# Minibinder designs against Hypoxic response protein 1

The target was bacterial Hypoxic response protein 1.

Target sequence: MSVGRICIREVDVIGPDESARVAASRMHARKVGTLIVVDQSMTPVGLVTDRDLTIRVLAEGKDAHRTTVRQIMSAAPSTVQEDTSIEDALAIMRSGTFRRLPVVDEDDQLVGILSLDDILELLAEEFSEIGWLLKQEEPGSLGERWQSGVGPEA

Starting minibinder: SARRARILAIFGELMRMPLAERRRLRRRFYRRFGRRYRRILRTGTPEERERVRFTMSMMDRIFLVRTEEEKAQLYRELIALLAQ

Computed backbone of the complex, before any changes:
């Protein structure tokens, strides 16, 4: 399973010279807390979050119309390619304590975003499917063992 | 199989994370998915409820396992489960 098969292709972006005010408005309109900062070639150059806006604009008393995304973003994000394995992407997230990785093509242009939540959702879906398969085979054998180990509150 | 390899690879990477980090991941996971799971547990079909209970049990074991001995036991259980 590769990153390209599970990444989100509808990615919310912003330019580095756009204002923090525009970033906030876009996050609000799109109902997201993170935008990928891309240059004119759609190459990822940073990440900007609602926390960045709170800390680096509001708390520091800066003018949101005059402060650029470049001034407050986290620059030079780690990226992965569509053919990167899920486990390699997870290792990158683990080692750098990242929760999101931009997904790029061979020309380093943004094609998606992969989050740790997407990997965990994949894992949960795999367990849901296993639970379904176990019920179809023999409801009394392996399924009873797992039901006994879980308890009603699990 | 592809499912087995994928689950075991993800499990291996998660087990390399400290318990404190895995507990934070558990909180994130249920913040995002917990409302859906709680709704299914209250109002879902018996099959839907059973699938959610199994899923939550497995995810919680992965998030909360503490010792290397417990991790090794969970790994052996995953291998046995995936051999089906």
């Amino acid at each position: 399973m590769s990153v390209g098969r599970i990444c989100i292709r509808e990615v919310d972006v912003i330019g580095p010279d756009e204002s923090a005010r525009v970033a906030a408005s876009r996050m609000h309109a799109r109902k997201v807390g993170t935008l990928i900062v891309v240059d004119q070639s759609m190459t990822p150059v940073g990440l900007v979050t609602d926390r960045d806006l709170t800390i680096r604009v509001l708390a520091e008393g800066k003018d949101a119309h005059r402060t650029t995304v470049r001034q407050i973003m986290s620059a030079a994000p780690s990226t992965v390619q569509e053919d990167t394995s899920i486990e390699d992407a997870l290792a990158i997230m683990r080692s750098g304590t990242f929760r999101r990785l931009p997904v790029v093509d061979e020309d380093d242009q943004l094609v998606g975003i992969l989050s740790l939540d997407d990997i965990l959702e994949l894992l949960a879906e795999e367990f849901s499917e296993i639970g379904w398969l176990l019920k179809q085979e023999e409801p009394g054998s392996l399924g009873e063992r797992w039901q006994s180990g879980v308890g009603p509150e699990a | 199989s592809a499912r087995r390899a994928r689950i075991l690879a993800i499990f291996g990477e998660l087990m390399r994370m400290p318990l404190a980090e895995r507990r934070r991941l558990r909180r994130r996971f249920y913040r995002r998915f917990g409302r859906r799971y709680r709704r299914i547990l209250r109002t879902g079909t018996p099959e839907e409820r059973e699938r959610v209970r199994f899923t939550m049990s497995m995810m919680d074991r992965i998030f909360l396992v503490r010792t290397e001995e417990e991790k090794a036991q969970l790994y052996r259980e995953l291998i046995a489960l995936l051999a089906q």

Nothing was measured: all structures and effects on binding came from a structure prediction model.

## 1. R6A+E13L+E77L

In the starting binder's first helix, Arg6 formed a salt bridge with target Glu126 and touched Met1 and Leu122, while Glu13 paired with target Arg94 and touched Leu90 and Ala91. Binder Glu77, in helix 4, had no regular partner.

The design was predicted to bind much worse than the start. It could not be placed reliably on the target, perhaps because those charge pairs were gone.

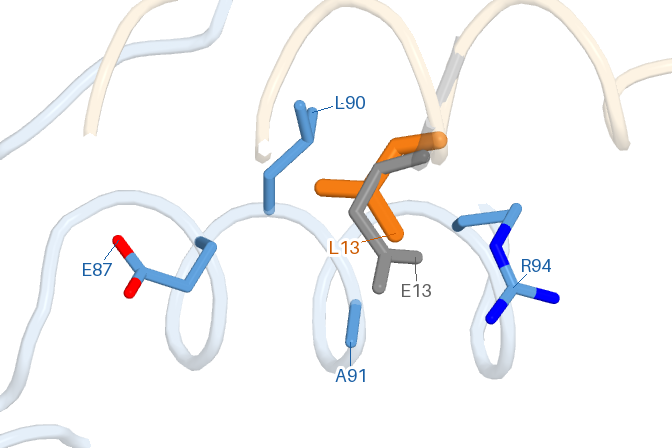
E13L overlaid on the earlier pose near target Glu87, Leu90, Ala91 and Arg94, with the old side chain gray, the new one orange and target residues blue. These views use one predicted model apiece and draw its polar contacts as dashes; the discussion ignores those that don't recur across predictions.

## 2. A9Y+R61L

Ala9 in binder helix 1 rested against target Glu87; Arg61 in helix 3 made no lasting contact.

A large predicted loss followed. The binder docked differently, leaving Tyr9 without a steady partner and Leu61 grazing target Leu90 and Arg94. Tyrosine may have been too bulky for the original fit.

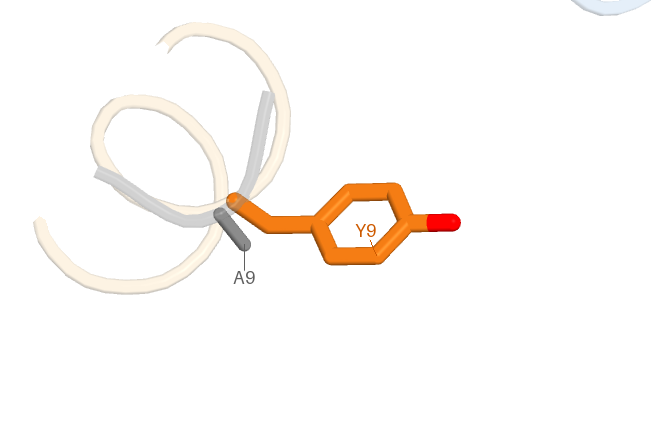
A9Y with the binders superimposed and no target residue near enough to draw.

## 3. R28W+M56Y+L82W

Arg28 in binder helix 2 paired with target Asp117, although it also lay against Arg99 and near Arg100, both positive. Binder Leu82 touched target Ile130, and binder Met56 had no consistent contact.

Predicted binding was much worse, with no dependable pose. Losing the salt bridge or fitting in the large rings could have been responsible.

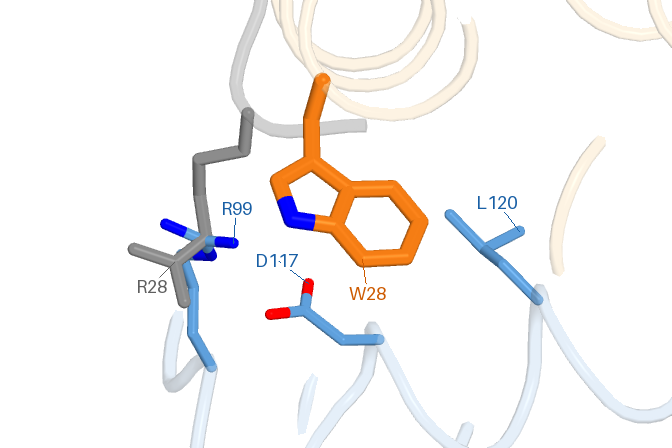
R28W near target Arg99, Asp117 and Leu120.

## 4. I7H+L81F

Binder Ile7 lay against target Leu123, Glu126 and Phe127, and Leu81 in helix 4 covered target Ile130 and Leu134.

This pair brought a large predicted loss. Phe81 kept leucine's partners, but His7 reached only Glu126, and binder Ile10 lost target Ile119. A polar ring probably suited this hydrophobic patch poorly.

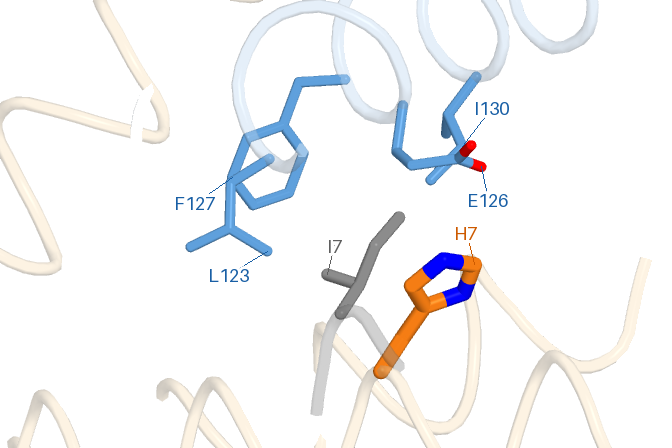
I7H near target Leu123, Glu126, Phe127 and Ile130.

## 5. R38E+T55V+I62A

In binder helix 3, Thr55 touched target Ala124 and Phe127 and hydrogen-bonded to the Ser128 backbone, while Ile62 also met Phe127. Binder Arg38 had no stable partner.

The design was predicted to bind far worse. Val55 occupied the same spot but lacked the hydroxyl for that bond, and neither Ala62 nor Glu38 held a target contact. The missing bond and thinner cover over Phe127 were both plausible causes.

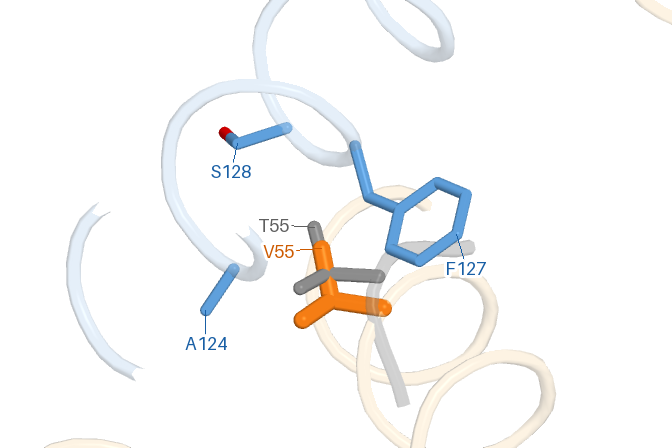
T55V near target Ala124, Phe127 and Ser128.

## 6. F29E+R53L+M58V

Phe29 in binder helix 2 covered target Leu120 and Ala124. In helix 3, Met58 touched target Phe127, and Arg53 had no regular contact.

The predicted loss was large, and no convincing pose emerged. Glutamate likely made a poor substitute for a ring on this nonpolar patch of an otherwise acidic helix.

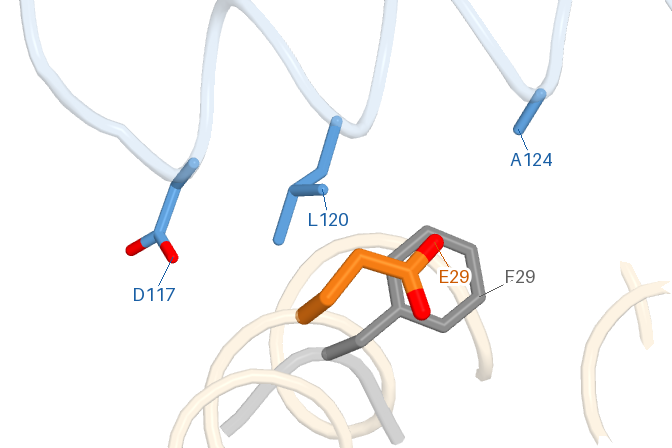
F29E overlaid on the earlier pose near target Asp117, Leu120 and Ala124.

## 7. E13R+E47D+T55N

Binder Glu13 paired with target Arg94, Glu47 leaned on target Trp132, and Thr55 bonded to the target's Ser128 backbone.

The model predicted much worse binding. In a different pose, Arg13 met target Leu134, Asp47 paired with target Arg5, and Asn55 hydrogen-bonded to target Glu126 and the Leu122 backbone. Reversing the charge opposite Arg94 may have disfavored the original arrangement.

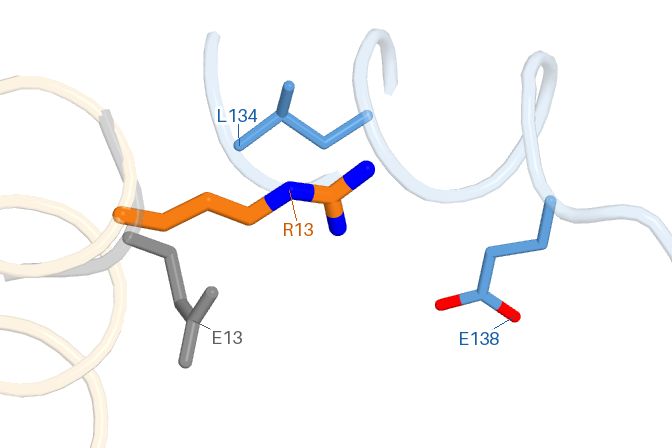
E13R near target Leu134 and Glu138, with the binders superimposed.

## 8. M17F+E47Q

Met17, in the loop after binder helix 1, touched target Arg94. Glu47 in helix 3 lay on target Trp132.

The design was predicted to bind better and became the best design so far. Phe17 reached target Leu90 and Leu116 as well as Arg94, and binder Ile10 took over from Leu14 against Leu90. Gln47 stayed on Trp132. The ring's wider hydrophobic contact was a likely benefit, though removing a negative charge near the acidic target helix may also have helped.

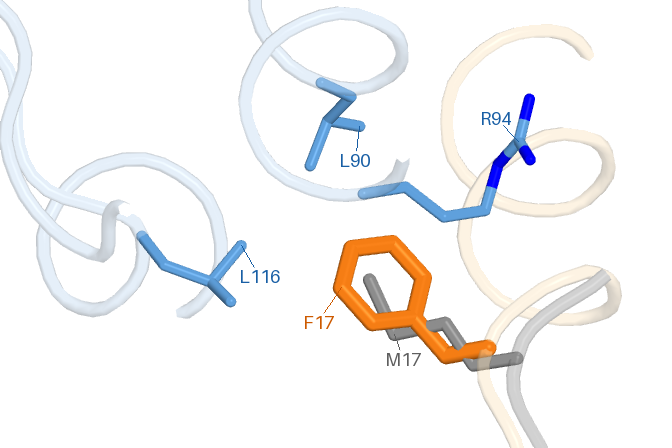
M17F near target Leu90, Arg94 and Leu116.

## 9. E13I+F54L+I62Y

With M17F+E47Q in place, binder Glu13 still paired with target Arg94. Phe54 spanned target Phe127, Ile130, Gly131 and Leu134, and Ile62 touched Phe127.

These replacements gave a large predicted loss. Ile13 touched target Glu87 and Leu90 but could form no salt bridge, Leu54 retained only Gly131, and Tyr62 merely brushed target Leu120. The hydrophobic center appeared to have loosened.

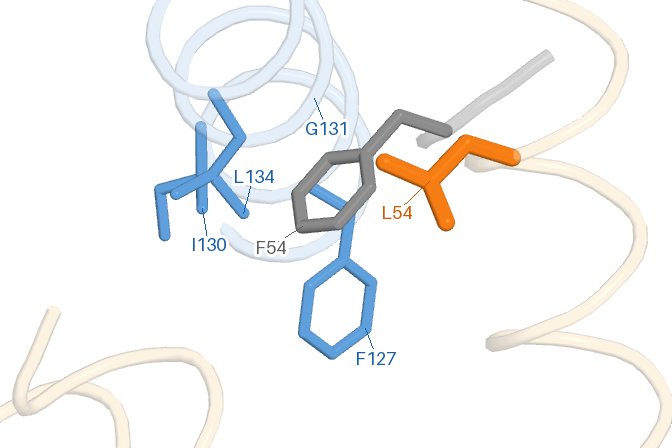
F54L near target Phe127, Ile130, Gly131 and Leu134.

## 10. R51Y+L78F

Arg51 in binder helix 3 hydrogen-bonded to target Ser128, paired with Glu129 and lay on Trp132. Leu78 in helix 4 touched target Phe127.

The design was predicted to bind worse. Tyr51 traded the polar bonds for packing against target Gly131, Trp132 and Lys135. Phe78 still met Phe127, but binder Ile7 lost that residue and Leu123, suggesting that one of the new rings disturbed the fit.

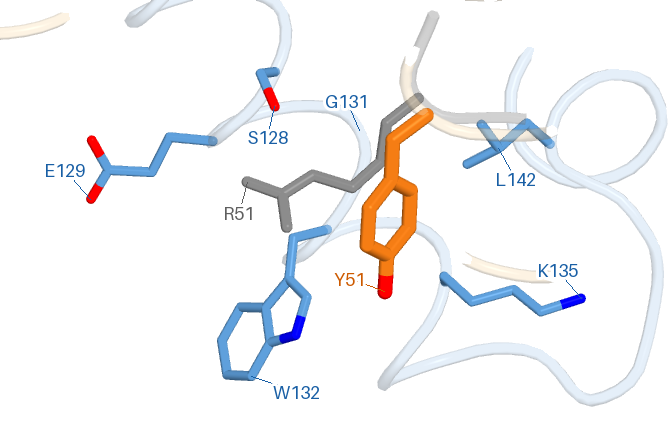
R51Y near target Ser128, Glu129, Gly131, Trp132 and Lys135.

## 11. I7V+A9G+L25Q

Binder Ile7 contacted target Leu123, Glu126 and Phe127, and Ala9 touched target Glu87. Leu25 in helix 2 lay on target Leu116 and Leu120.

The result was a predicted gain, and all three replacements joined M17F+E47Q in the best design so far. Val7 and Gln25 kept their predecessors' partners, Gly9 only skimmed Glu87, and binder Phe17 lost Leu116. The contacts did not explain the gain.

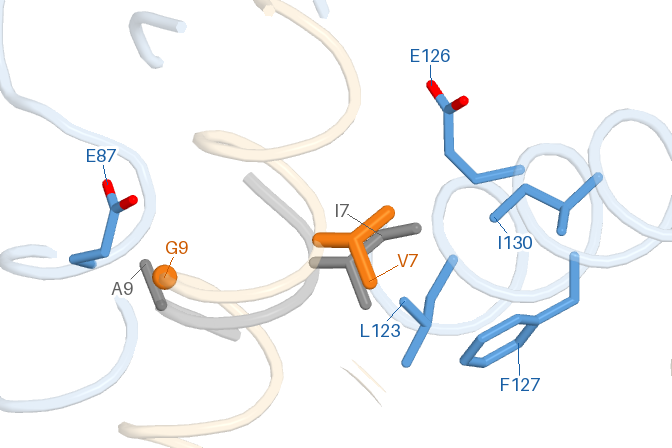
I7V and A9G near target Glu87, Leu123, Glu126, Phe127 and Ile130.

## 12. F17A+L78H+L81H

Binder Phe17 covered target Leu90 and Arg94. In helix 4, Leu78 touched target Phe127, and Leu81 touched target Ile130 and Leu134.

Much worse binding was predicted. Ala17 scarcely reached Arg94, His78 only grazed target Leu142, and His81 had no steady partner. Smaller or more polar side chains probably stripped hydrophobic cover from both ends of the interface.

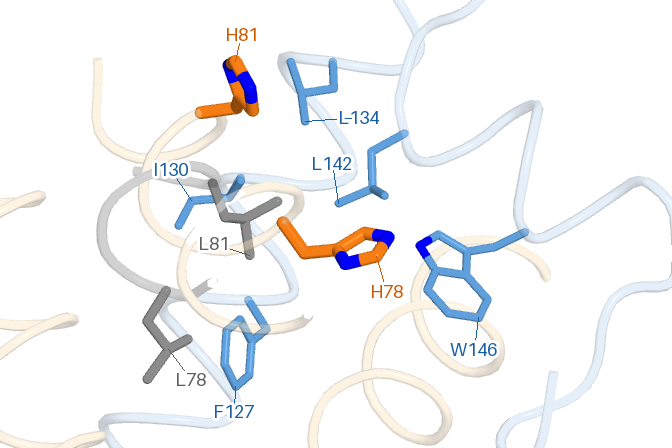
L81H and L78H near target Phe127, Ile130, Leu134, Leu142 and Trp146.

## 13. G9E+Y37I+L78F

Binder Gly9 and Tyr37 lightly touched target Glu87 and Ala124, respectively, while Leu78 met target Phe127.

A predicted loss resulted. Glu9 lay against Glu87, Ile37 made no regular contact, and Phe78 kept Phe127. Binder Arg32 lost its hydrogen bond to the target's Asp117 backbone. Repulsion between the glutamates was possible, but L78F had also been part of the loss in design 10.

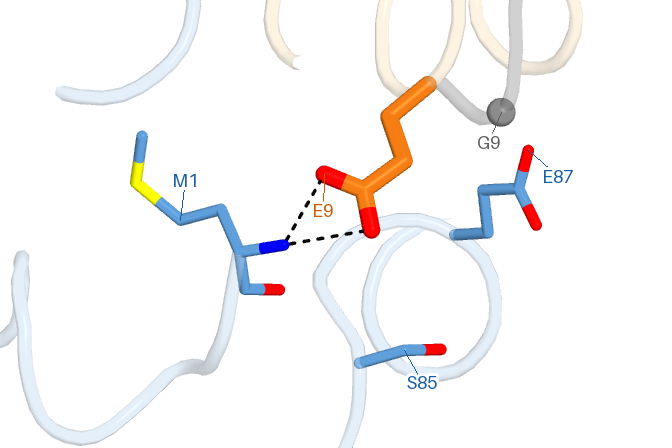
G9E near target Met1, Ser85 and Glu87.

## 14. R6W+E13Y+R28Q

Binder Arg6, Glu13 and Arg28 formed salt bridges with target Glu126, Arg94 and Asp117, respectively.

The design was predicted to bind much worse, and its pose shifted. Trp6 spread over target Glu87, Leu122, Leu123 and Glu126. Tyr13 touched target Met93, Arg94 and Leu116 and bonded to the Phe98 backbone, while Gln28 hydrogen-bonded to Asp117. These contacts apparently did not make up for the lost charge pairs and the displaced fit.

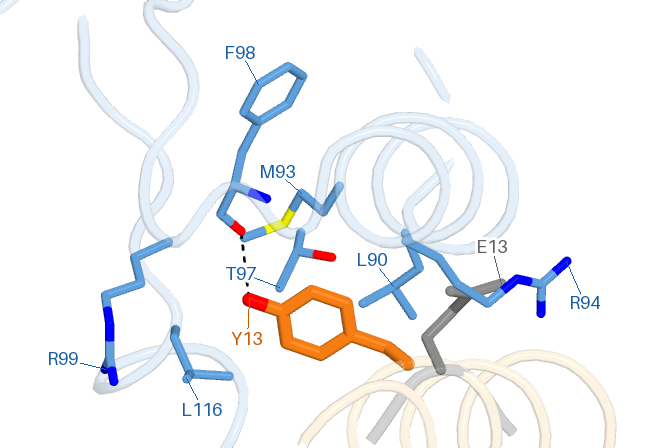
E13Y near target Leu90, Met93, Arg94, Phe98 and Leu116, with the binders superimposed.

## 15. L14V+E21Y+F54V

Binder Leu14 touched target Leu120, Glu21 had no lasting partner, and Phe54 spanned target Phe127, Ile130, Gly131 and Leu134.

Predicted binding was worse. Val14 met target Leu90 and Leu120, and Tyr21 found target Leu116, but Val54 touched only target Gly131 and Leu142. Like leucine in design 9, valine seemed unable to cover the patch that the ring had filled.

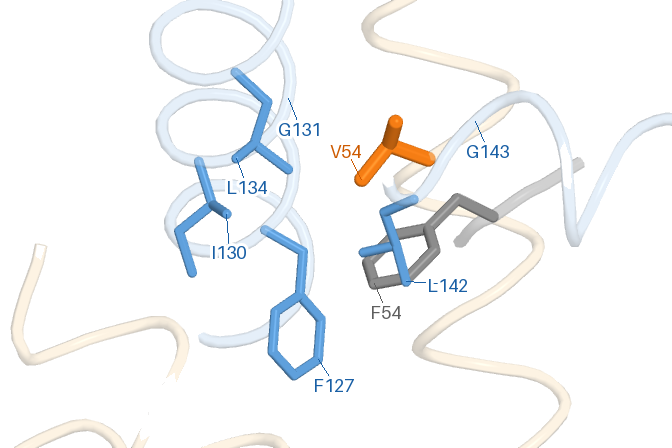
F54V near target Phe127, Ile130, Gly131, Leu134 and Leu142.

## 16. E50F+R51A

In binder helix 3, Glu50 brushed target Lys135, while Arg51 bonded to target Ser128 and Glu129 and lay on Trp132.

Predicted binding was essentially unchanged, and the pair was not kept. Phe50 touched target Gly131 and Lys135, Ala51 touched Ser128 and Trp132, and binder Arg3 picked up the salt bridge to Glu129. Arg51's bonds were evidently dispensable or compensated.

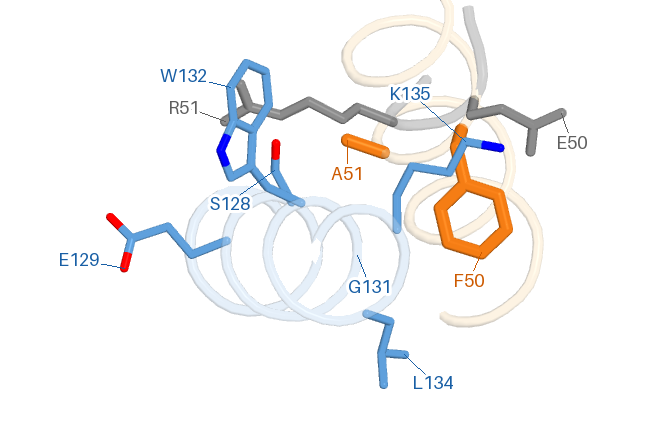
R51A and E50F near target Ser128, Glu129, Gly131, Trp132 and Lys135.

## 17. Q25M+R51A+M58F

Binder Gln25 lay on target Leu116 and Leu120, Arg51 bonded to target Ser128 and Glu129, and Met58 touched target Phe127.

The model predicted about the same binding, so these replacements were left out. Met25 and Phe58 kept the old partners, Ala51 touched only target Trp132, and binder Arg3 again paired with Glu129. These positions appeared to allow some latitude.

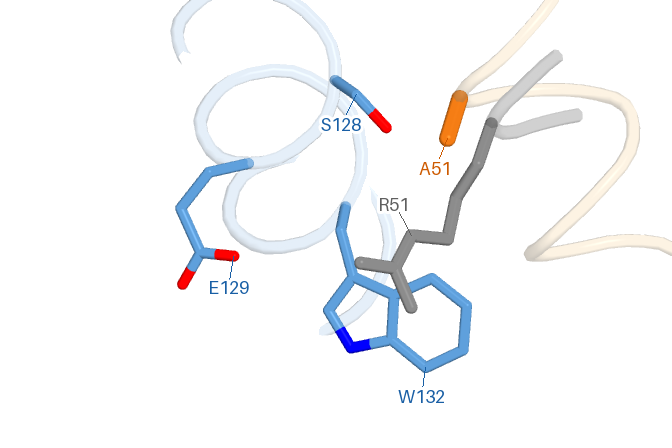
R51A near target Ser128, Glu129 and Trp132.

## The best design and what the predictions favored

Design 11, carrying I7V+A9G+M17F+L25Q+E47Q, was the best overall. It was predicted to bind far better than the start, with a confidently modelled interface.

Final sequence: SARRARVLGIFGELMRFPLAERRRQRRRFYRRFGRRYRRILRTGTPQERERVRFTMSMMDRIFLVRTEEEKAQLYRELIALLAQ

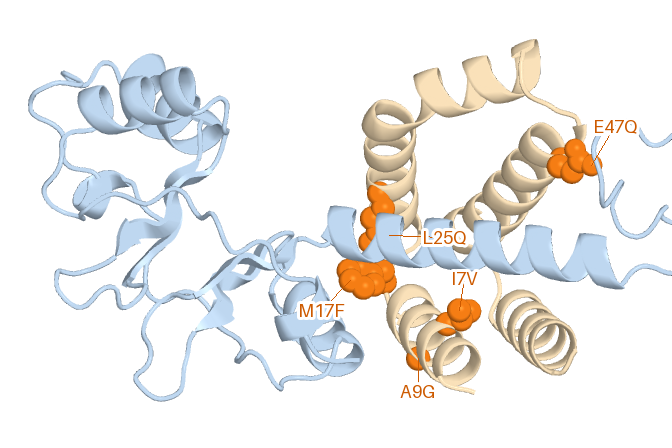
The final complex, with the target pale blue, the binder pale orange and side chains that differ from the start as orange spheres.

Replacements always came in groups, so every preference for a single position was an inference.

Above all, the predictions favored hydrophobic cover along the target helix from Leu116 to Leu134. Target Phe127 was the center, surrounded by binder Val7, Phe54, Thr55, Met58, Met59, Ile62 and Leu78. Binder Leu14, Phe29 and Phe63 covered target Leu120, binder Ile10 met target Ile119 and Leu123, and binder Leu81 and Leu82 met target Ile130. The favored binder side chains were aromatic at 17, 29 and 54, aliphatic at 7, 62, 78 and 81, small at 9, and threonine at 55, whose hydroxyl could reach the target backbone.

Around this core, the predictions favored complementary charges: binder Glu13 opposite target Arg94, Arg3 and Arg6 opposite target Glu126, and Arg28 and Arg32 opposite the target's Asp117, Asp118 and Glu121. Every design that replaced Arg6, Glu13 or Arg28 had a large predicted loss. Binder positions 25, 50 and 51 were more forgiving, and 58 accepted phenylalanine.

The changes to avoid, on these predictions, were breaking the charge pairs at binder positions 6, 13 and 28, shrinking Phe17 or Phe54, enlarging position 9 or 78, and placing histidine or glutamate against the target's hydrophobic core.